How can a small protein grip a surface where aromatic rings, which favor close packing, are interspersed with polar and charged groups, which need partners or water? That is the problem posed by this site on a lipocalin-like domain-containing protein from Owenweeksia hongkongensis. The binder is an 86-residue minibinder. Nothing here has been made or assayed, so all structures and binding effects are computed.

Target sequence: MKILKSTVLACAIAFASCSKDDKEDDQTSQPSAKAGEITYTLDGLTISGTGGGYNWEDTTYFVKHEDGLKQLSIYINGNTEGTYSVGSHTFERNKGFFAYYPDNQTAYEATSGEVKLSKIDGKKVTGTFSGTLTNSKDGSTMKLENGGFNAVTVSSW

Starting binder: MSLEEELKEALKKLLGVDVEVYGSEDGSKILRVFFKEPVDLEKVAELEKALAERGLEAERMSNPMLAIKGKPKDILAKLKEILEER

Here is the predicted structure of the unmutated complex.
Amino acid sequence: MKILKSTVLACAIAFASCSKDDKEDDQTSQPSAKAGEITYTLDGLTISGTGGGYNWEDTTYFVKHEDGLKQLSIYINGNTEGTYSVGSHTFERNKGFFAYYPDNQTAYEATSGEVKLSKIDGKKVTGTFSGTLTNSKDGSTMKLENGGFNAVTVSSW
Amino acid sequence: MSLEEELKEALKKLLGVDVEVYGSEDGSKILRVFFKEPVDLEKVAELEKALAERGLEAERMSNPMLAIKGKPKDILAKLKEILEER
């Protein structure tokens, strides 16, 4: 008998690889930022960098990223994990807010969207944010997608 | 005149722009000052320093927002002191 063909050695190994590659959606529902960083995409341009911030009066989280004159700021007027619909810079209770400042003269403020506070781990916060930014002076807009902050350290203030 | 209106007036004189203020109610410990127009950053830094010299922490945490840690009435008293010295 010369049928050595019962050696179907390759088939089982290939199965395991295919299963893992099909999970595409994890990055859309989870923060994509590196530990200690904030990331976000503005009209298709992705920005990432070191994050930091504050926990004000044990009731509000403020998280930001700065790069020269550019700044992204995120506010969560709450201290529990959950989803916070976008309000305004007036810090409405149980609302979130975020804004992009390309320089000291220009503000694009969130006018729709949400901030998710996914994890509070001592002084580190993790979450996501997305929505539409509007410049109130000229009505122009930017789409902010795939915003995330991952284990960003905040200080009590 | 209300405490909020007095705070806005003092801050406008010191910063040279109209502001919105939040956290001016009794019991509040952080006043958040939003500039309604682009502000001279040197004036903001000078105000931060003058408040710190008087025991009040202040920091421009975002481009249009100065945060001042303190009771609103104490903050107003210190703002008035700074105005009188300038």

Each round edits the running best, initially the starting binder, and is compared with it.

## Round 1: M61->L

What does M61->L do in the binder's third strand?

Prediction: It is expected to hurt binding. Methionine lies against target Y54, W56, F62 and W157 and makes a backbone hydrogen bond to target K64. Leucine keeps all but F62, which binder S62 picks up, while binder E59 loses its hydrogen bond to target Y54. Flexible methionine probably fits these rings better than branched leucine.

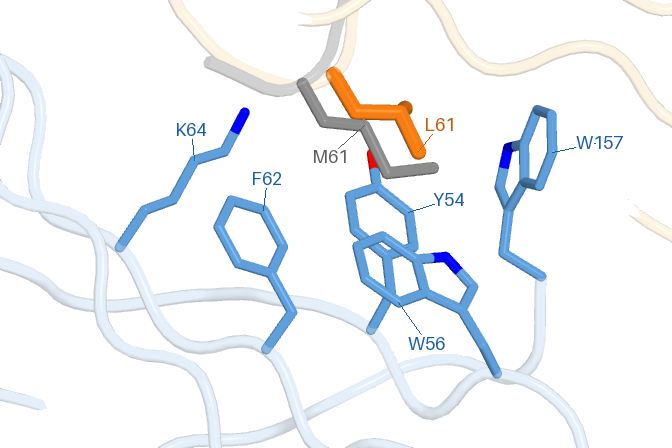
M61->L with target Y54, W56, F62, K64 and W157; in close-ups the old side chain is gray, the new one orange and the target's residues blue. Each close-up shows one of several predicted models, with close polar atoms joined by dashes; some don't hold up in repeat predictions, and the text doesn't count them.

## Round 2: Y22->R

How does Y22->R fare in the first strand?

Prediction: Predicted affinity is much lower. Tyrosine rests on H89 and T90 in a target loop, whereas arginine meets only F91. It may be costly to bring a long, positive side chain here without a salt-bridge partner.

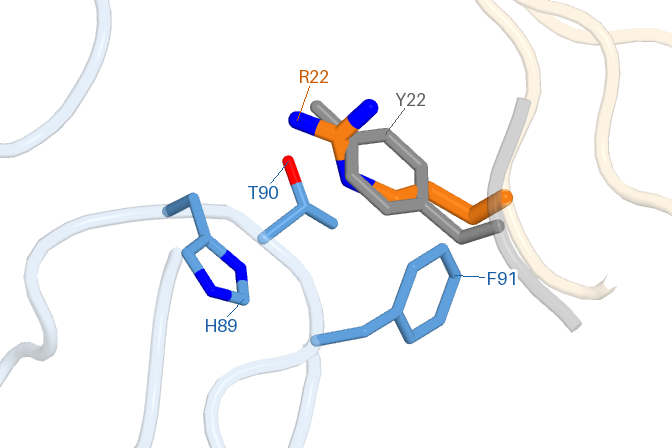
Y22->R with target H89, T90 and F91.

## Round 3: I30->W

What follows from I30->W in the second strand?

Prediction: The edit is predicted to impair binding severely. Isoleucine nestles against target W56, E57 and W157, with a backbone hydrogen bond to that glutamate. Tryptophan retains the aromatic neighbors but loses target E57 altogether, suggesting that its bulk holds the strand away.

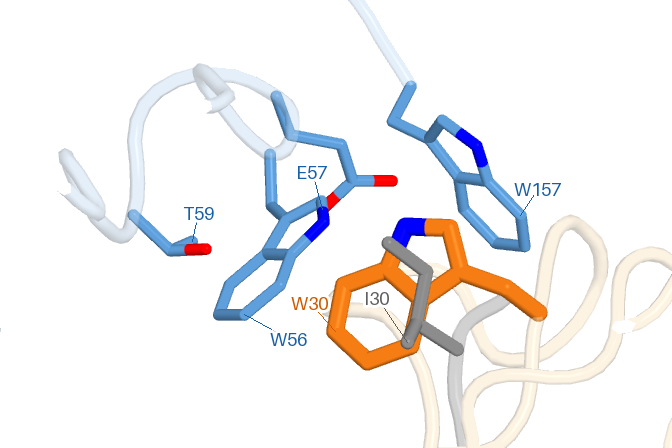
I30->W with target W56, E57, T59 and W157.

## Round 4: M65->W

And M65->W, in the fourth strand?

Prediction: Lower affinity is expected. Methionine touches target W56; tryptophan also reaches target F91 and Y75, hydrogen-bonding to the latter. These gains do not explain the result, though fitting in a rigid ring may cause strain.

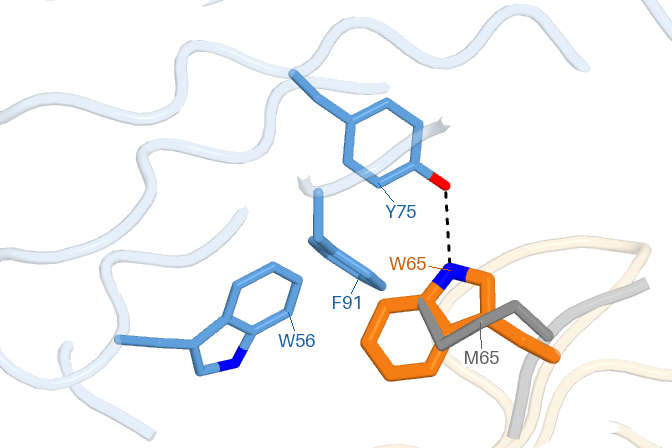
M65->W with target W56, Y75 and F91.

## Round 5: Y22->F

What happens when Y22->F removes a hydroxyl?

Prediction: This is expected to hurt. The ring leaves target H89 and T90 for F91. No hydrogen bond from the hydroxyl is seen, so its influence may be on where the ring settles.

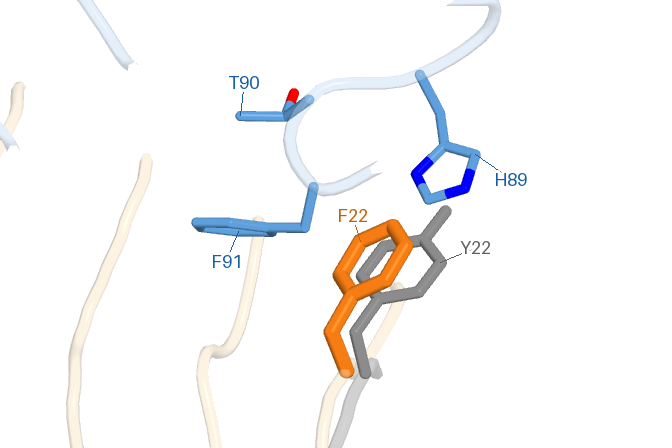
Y22->F with target H89, T90 and F91.

## Round 6: K29->R

How does K29->R affect the loop before the second strand?

Prediction: Predicted affinity is about the same. A backbone hydrogen bond to target E57 gives way to packing against that residue. Both side chains are long and positive, and neither forms a salt bridge there. Lysine stays.

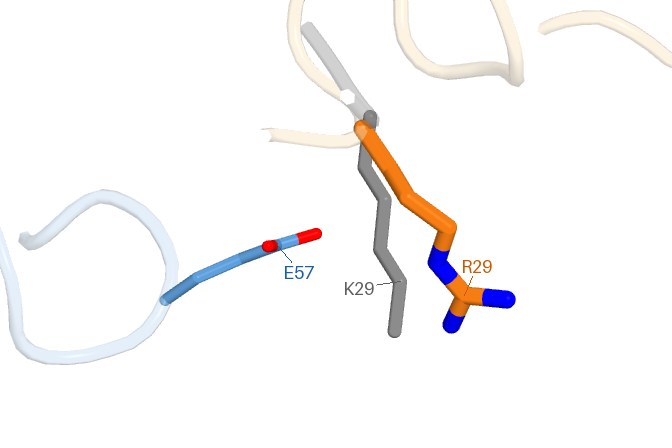
K29->R with target E57.

## Round 7: K69->L

What is the effect of K69->L in the fourth strand?

Prediction: It is expected to hurt badly. Lysine lies against target W157, which leucine only grazes, and a new contact between binder F34 and target T90 does not compensate. Lysine may suit the ring through its long hydrocarbon stem, a cation–pi attraction, or both.

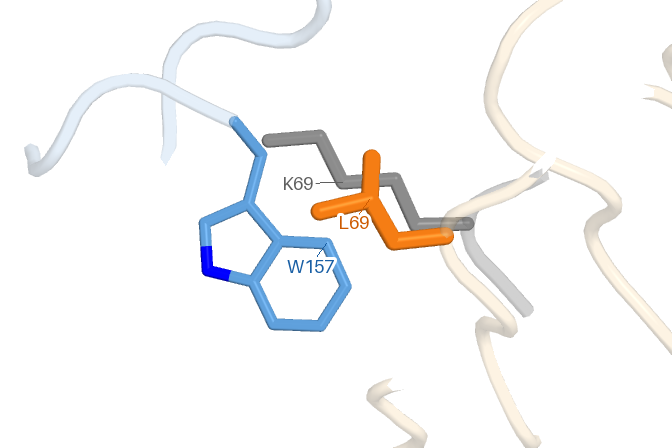
K69->L with target W157.

## Round 8: F34->K

What comes of F34->K in the second strand?

Prediction: The edit is predicted to improve binding. Phenylalanine leans on target H89 and F91. Lysine instead hydrogen-bonds to target T90 and forms a salt bridge with target E109, apparently satisfying polar groups that a phenyl ring cannot. This design becomes the running best.

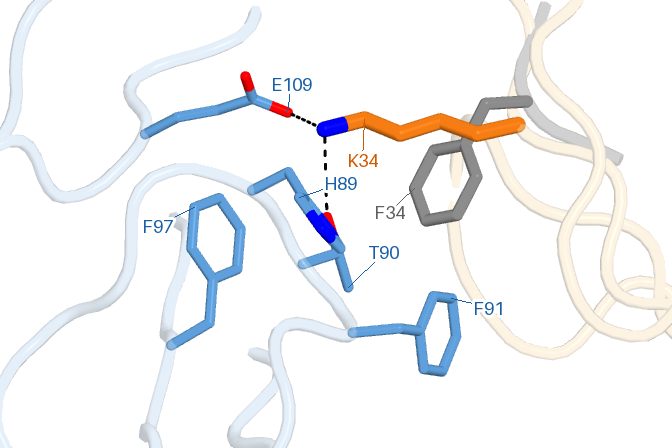
F34->K with target H89, T90, F91, F97 and E109.

## Round 9: A58->M

What does A58->M do in the third strand?

Prediction: Predicted affinity is lower. Neither residue touches the target consistently, so the effect is probably indirect. Binder M65 leaves target W56, and the binder's own E57 loses a hydrogen bond to target W157. Contacts gained with target E57 and N104 seem not to make up for this.

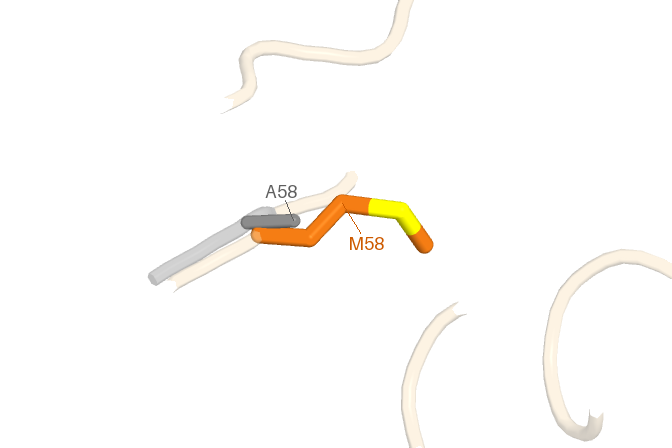
A58->M, with no target residue close enough to draw.

## Round 10: Y22->V

With K34 in place, how does Y22->V fare?

Prediction: It is predicted to impair binding. Tyrosine now spans target H89 and F91, while valine reaches only F91. Binder K34 also loses its hydrogen bond to target T90. Despite new hydrogen bonds to target E57, valine seems to support this loop contact less well.

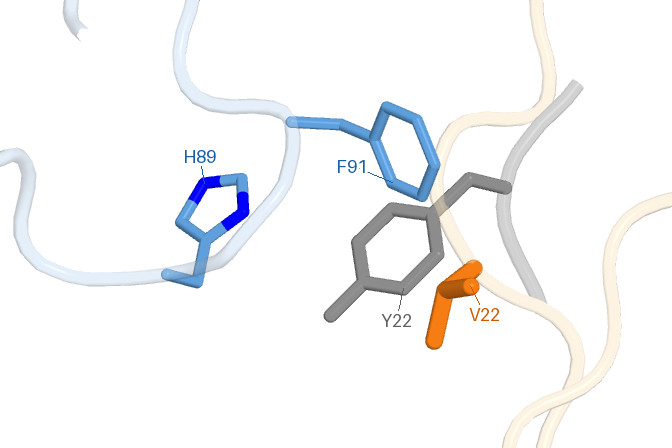
Y22->V with target H89 and F91.

## Round 11: N63->T

What follows from N63->T, in the loop between the third and fourth strands?

Prediction: Predicted affinity is higher. Threonine keeps the backbone hydrogen bond to target Q71 and the packing on target Y101, but gives up asparagine's hydrogen bond to the target D103 backbone. Binder I30 replaces K29 against target E57. The contacts offer no clear reason, though branched threonine may steady the turn. The running best now carries F34->K + N63->T.

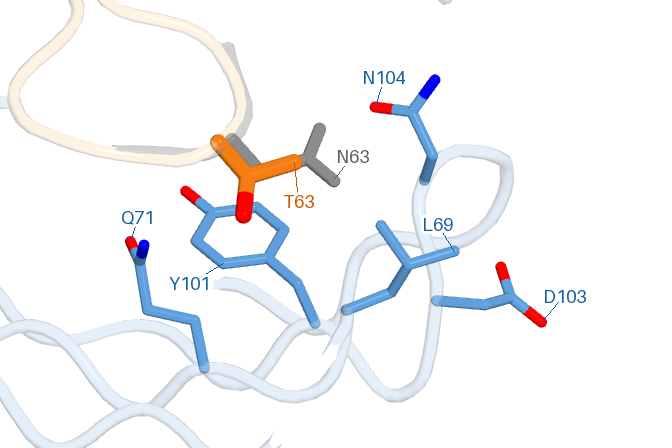
N63->T with target L69, Q71, Y101, D103 and N104.

## Round 12: Y22->F

What does Y22->F do in this background?

Prediction: Little change in binding is expected. Both rings contact target H89 and F91, so the hydroxyl appears dispensable here. The contrast with round 5 shows that an edit's effect can depend on the rest of the binder. Tyrosine stays.

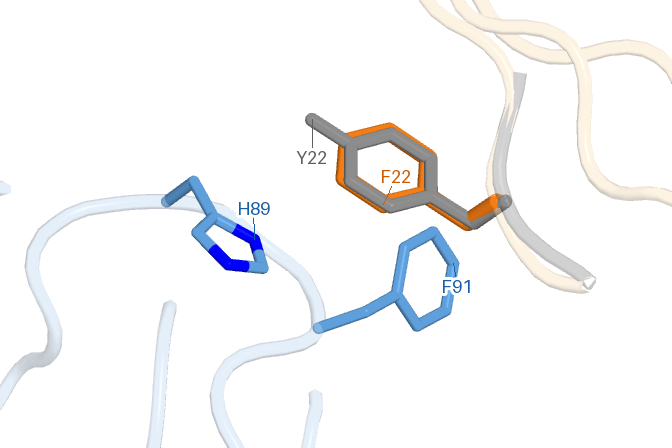
Y22->F with target H89 and F91.

## Round 13: K69->N

How does K69->N compare with the running best?

Prediction: Predicted affinity is far lower. Asparagine still touches target W157, and binder E59 joins it, while binder M65 loses target W56. Mere contact with W157 thus seems insufficient. Asparagine and leucine both lack lysine's length and charge, and these rounds cannot separate the two properties.

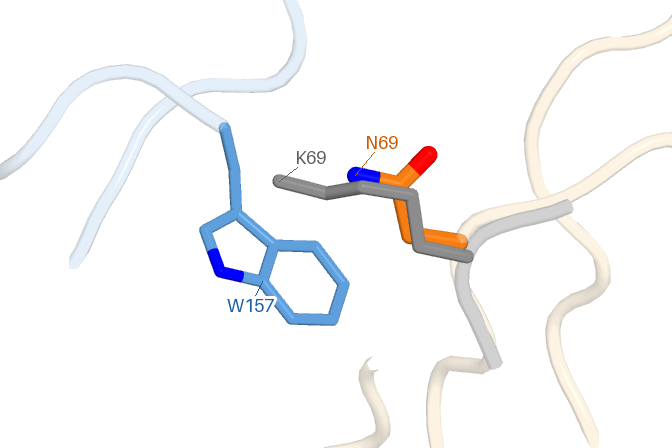
K69->N with target W157.

## Round 14: P64->Y

What happens with P64->Y, next to T63?

Prediction: Binding is predicted to be essentially unchanged, although the binder shifts on the target. Proline sits against target Y101; tyrosine meets target H89 instead. Binder K34 exchanges target T90 and E109 for the H89 backbone, binder Y22 leaves H89, and binder R32 hydrogen-bonds to target T59. Gains and losses appear to cancel, and proline stays.

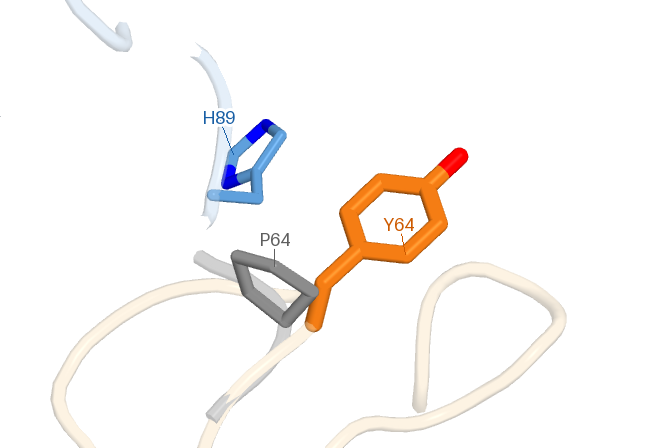
P64->Y with target H89, the old binder laid onto the new pose.

## Round 15: Y22->D

What does Y22->D do to the running best?

Prediction: Predicted affinity holds about level. Aspartate keeps target F91 and loses H89, while binder E20 gains hydrogen bonds to target T90 and packs against F91. This may offset other losses, including binder I30's contact with target W56 and binder S62's hydrogen bond to target Y75. A ring at 22 is therefore not always required, but the edit is not kept.

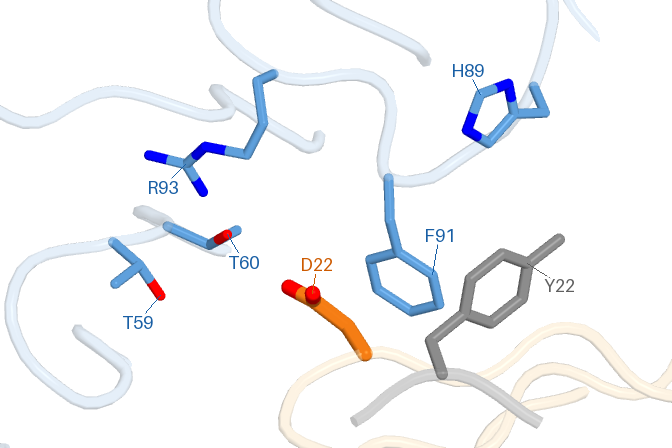
Y22->D with target T59, T60, H89, F91 and R93.

## What the target wants

The best design overall is that of round 11, F34->K + N63->T. Its modelled interface is confident, and it is predicted to bind far better than the starting binder.

Final binder: MSLEEELKEALKKLLGVDVEVYGSEDGSKILRVKFKEPVDLEKVAELEKALAERGLEAERMSTPMLAIKGKPKDILAKLKEILEER

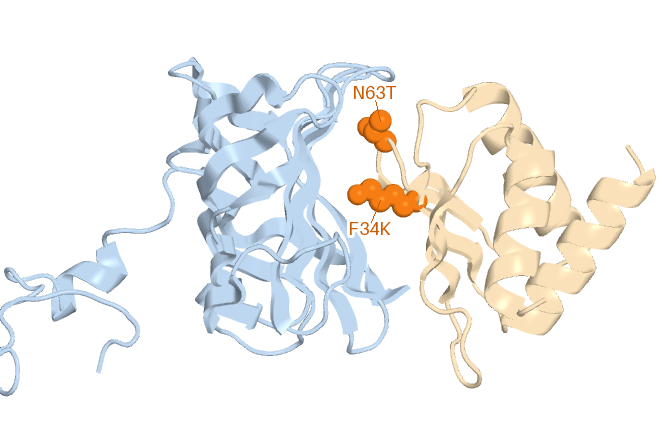
The final complex, with the target pale blue, the binder pale orange and side chains that differ from the start as orange spheres.

Around target Y54, W56 and W157, the predictions favor compact isoleucine at binder position 30, flexible methionines at 61 and 65, and long, positive lysine at 69. They also favor lysine at 34, paired with target T90 and E109, and threonine at 63, beside target Q71 and Y101. Position 22 depends on context: tyrosine is never bettered, though phenylalanine and aspartate match it in the final background.

The predictions argue against tryptophan at 30 or 65, leucine at 61, shorter neutral residues at 69, and arginine or valine at 22. They also disfavor methionine at 58, even without direct target contact.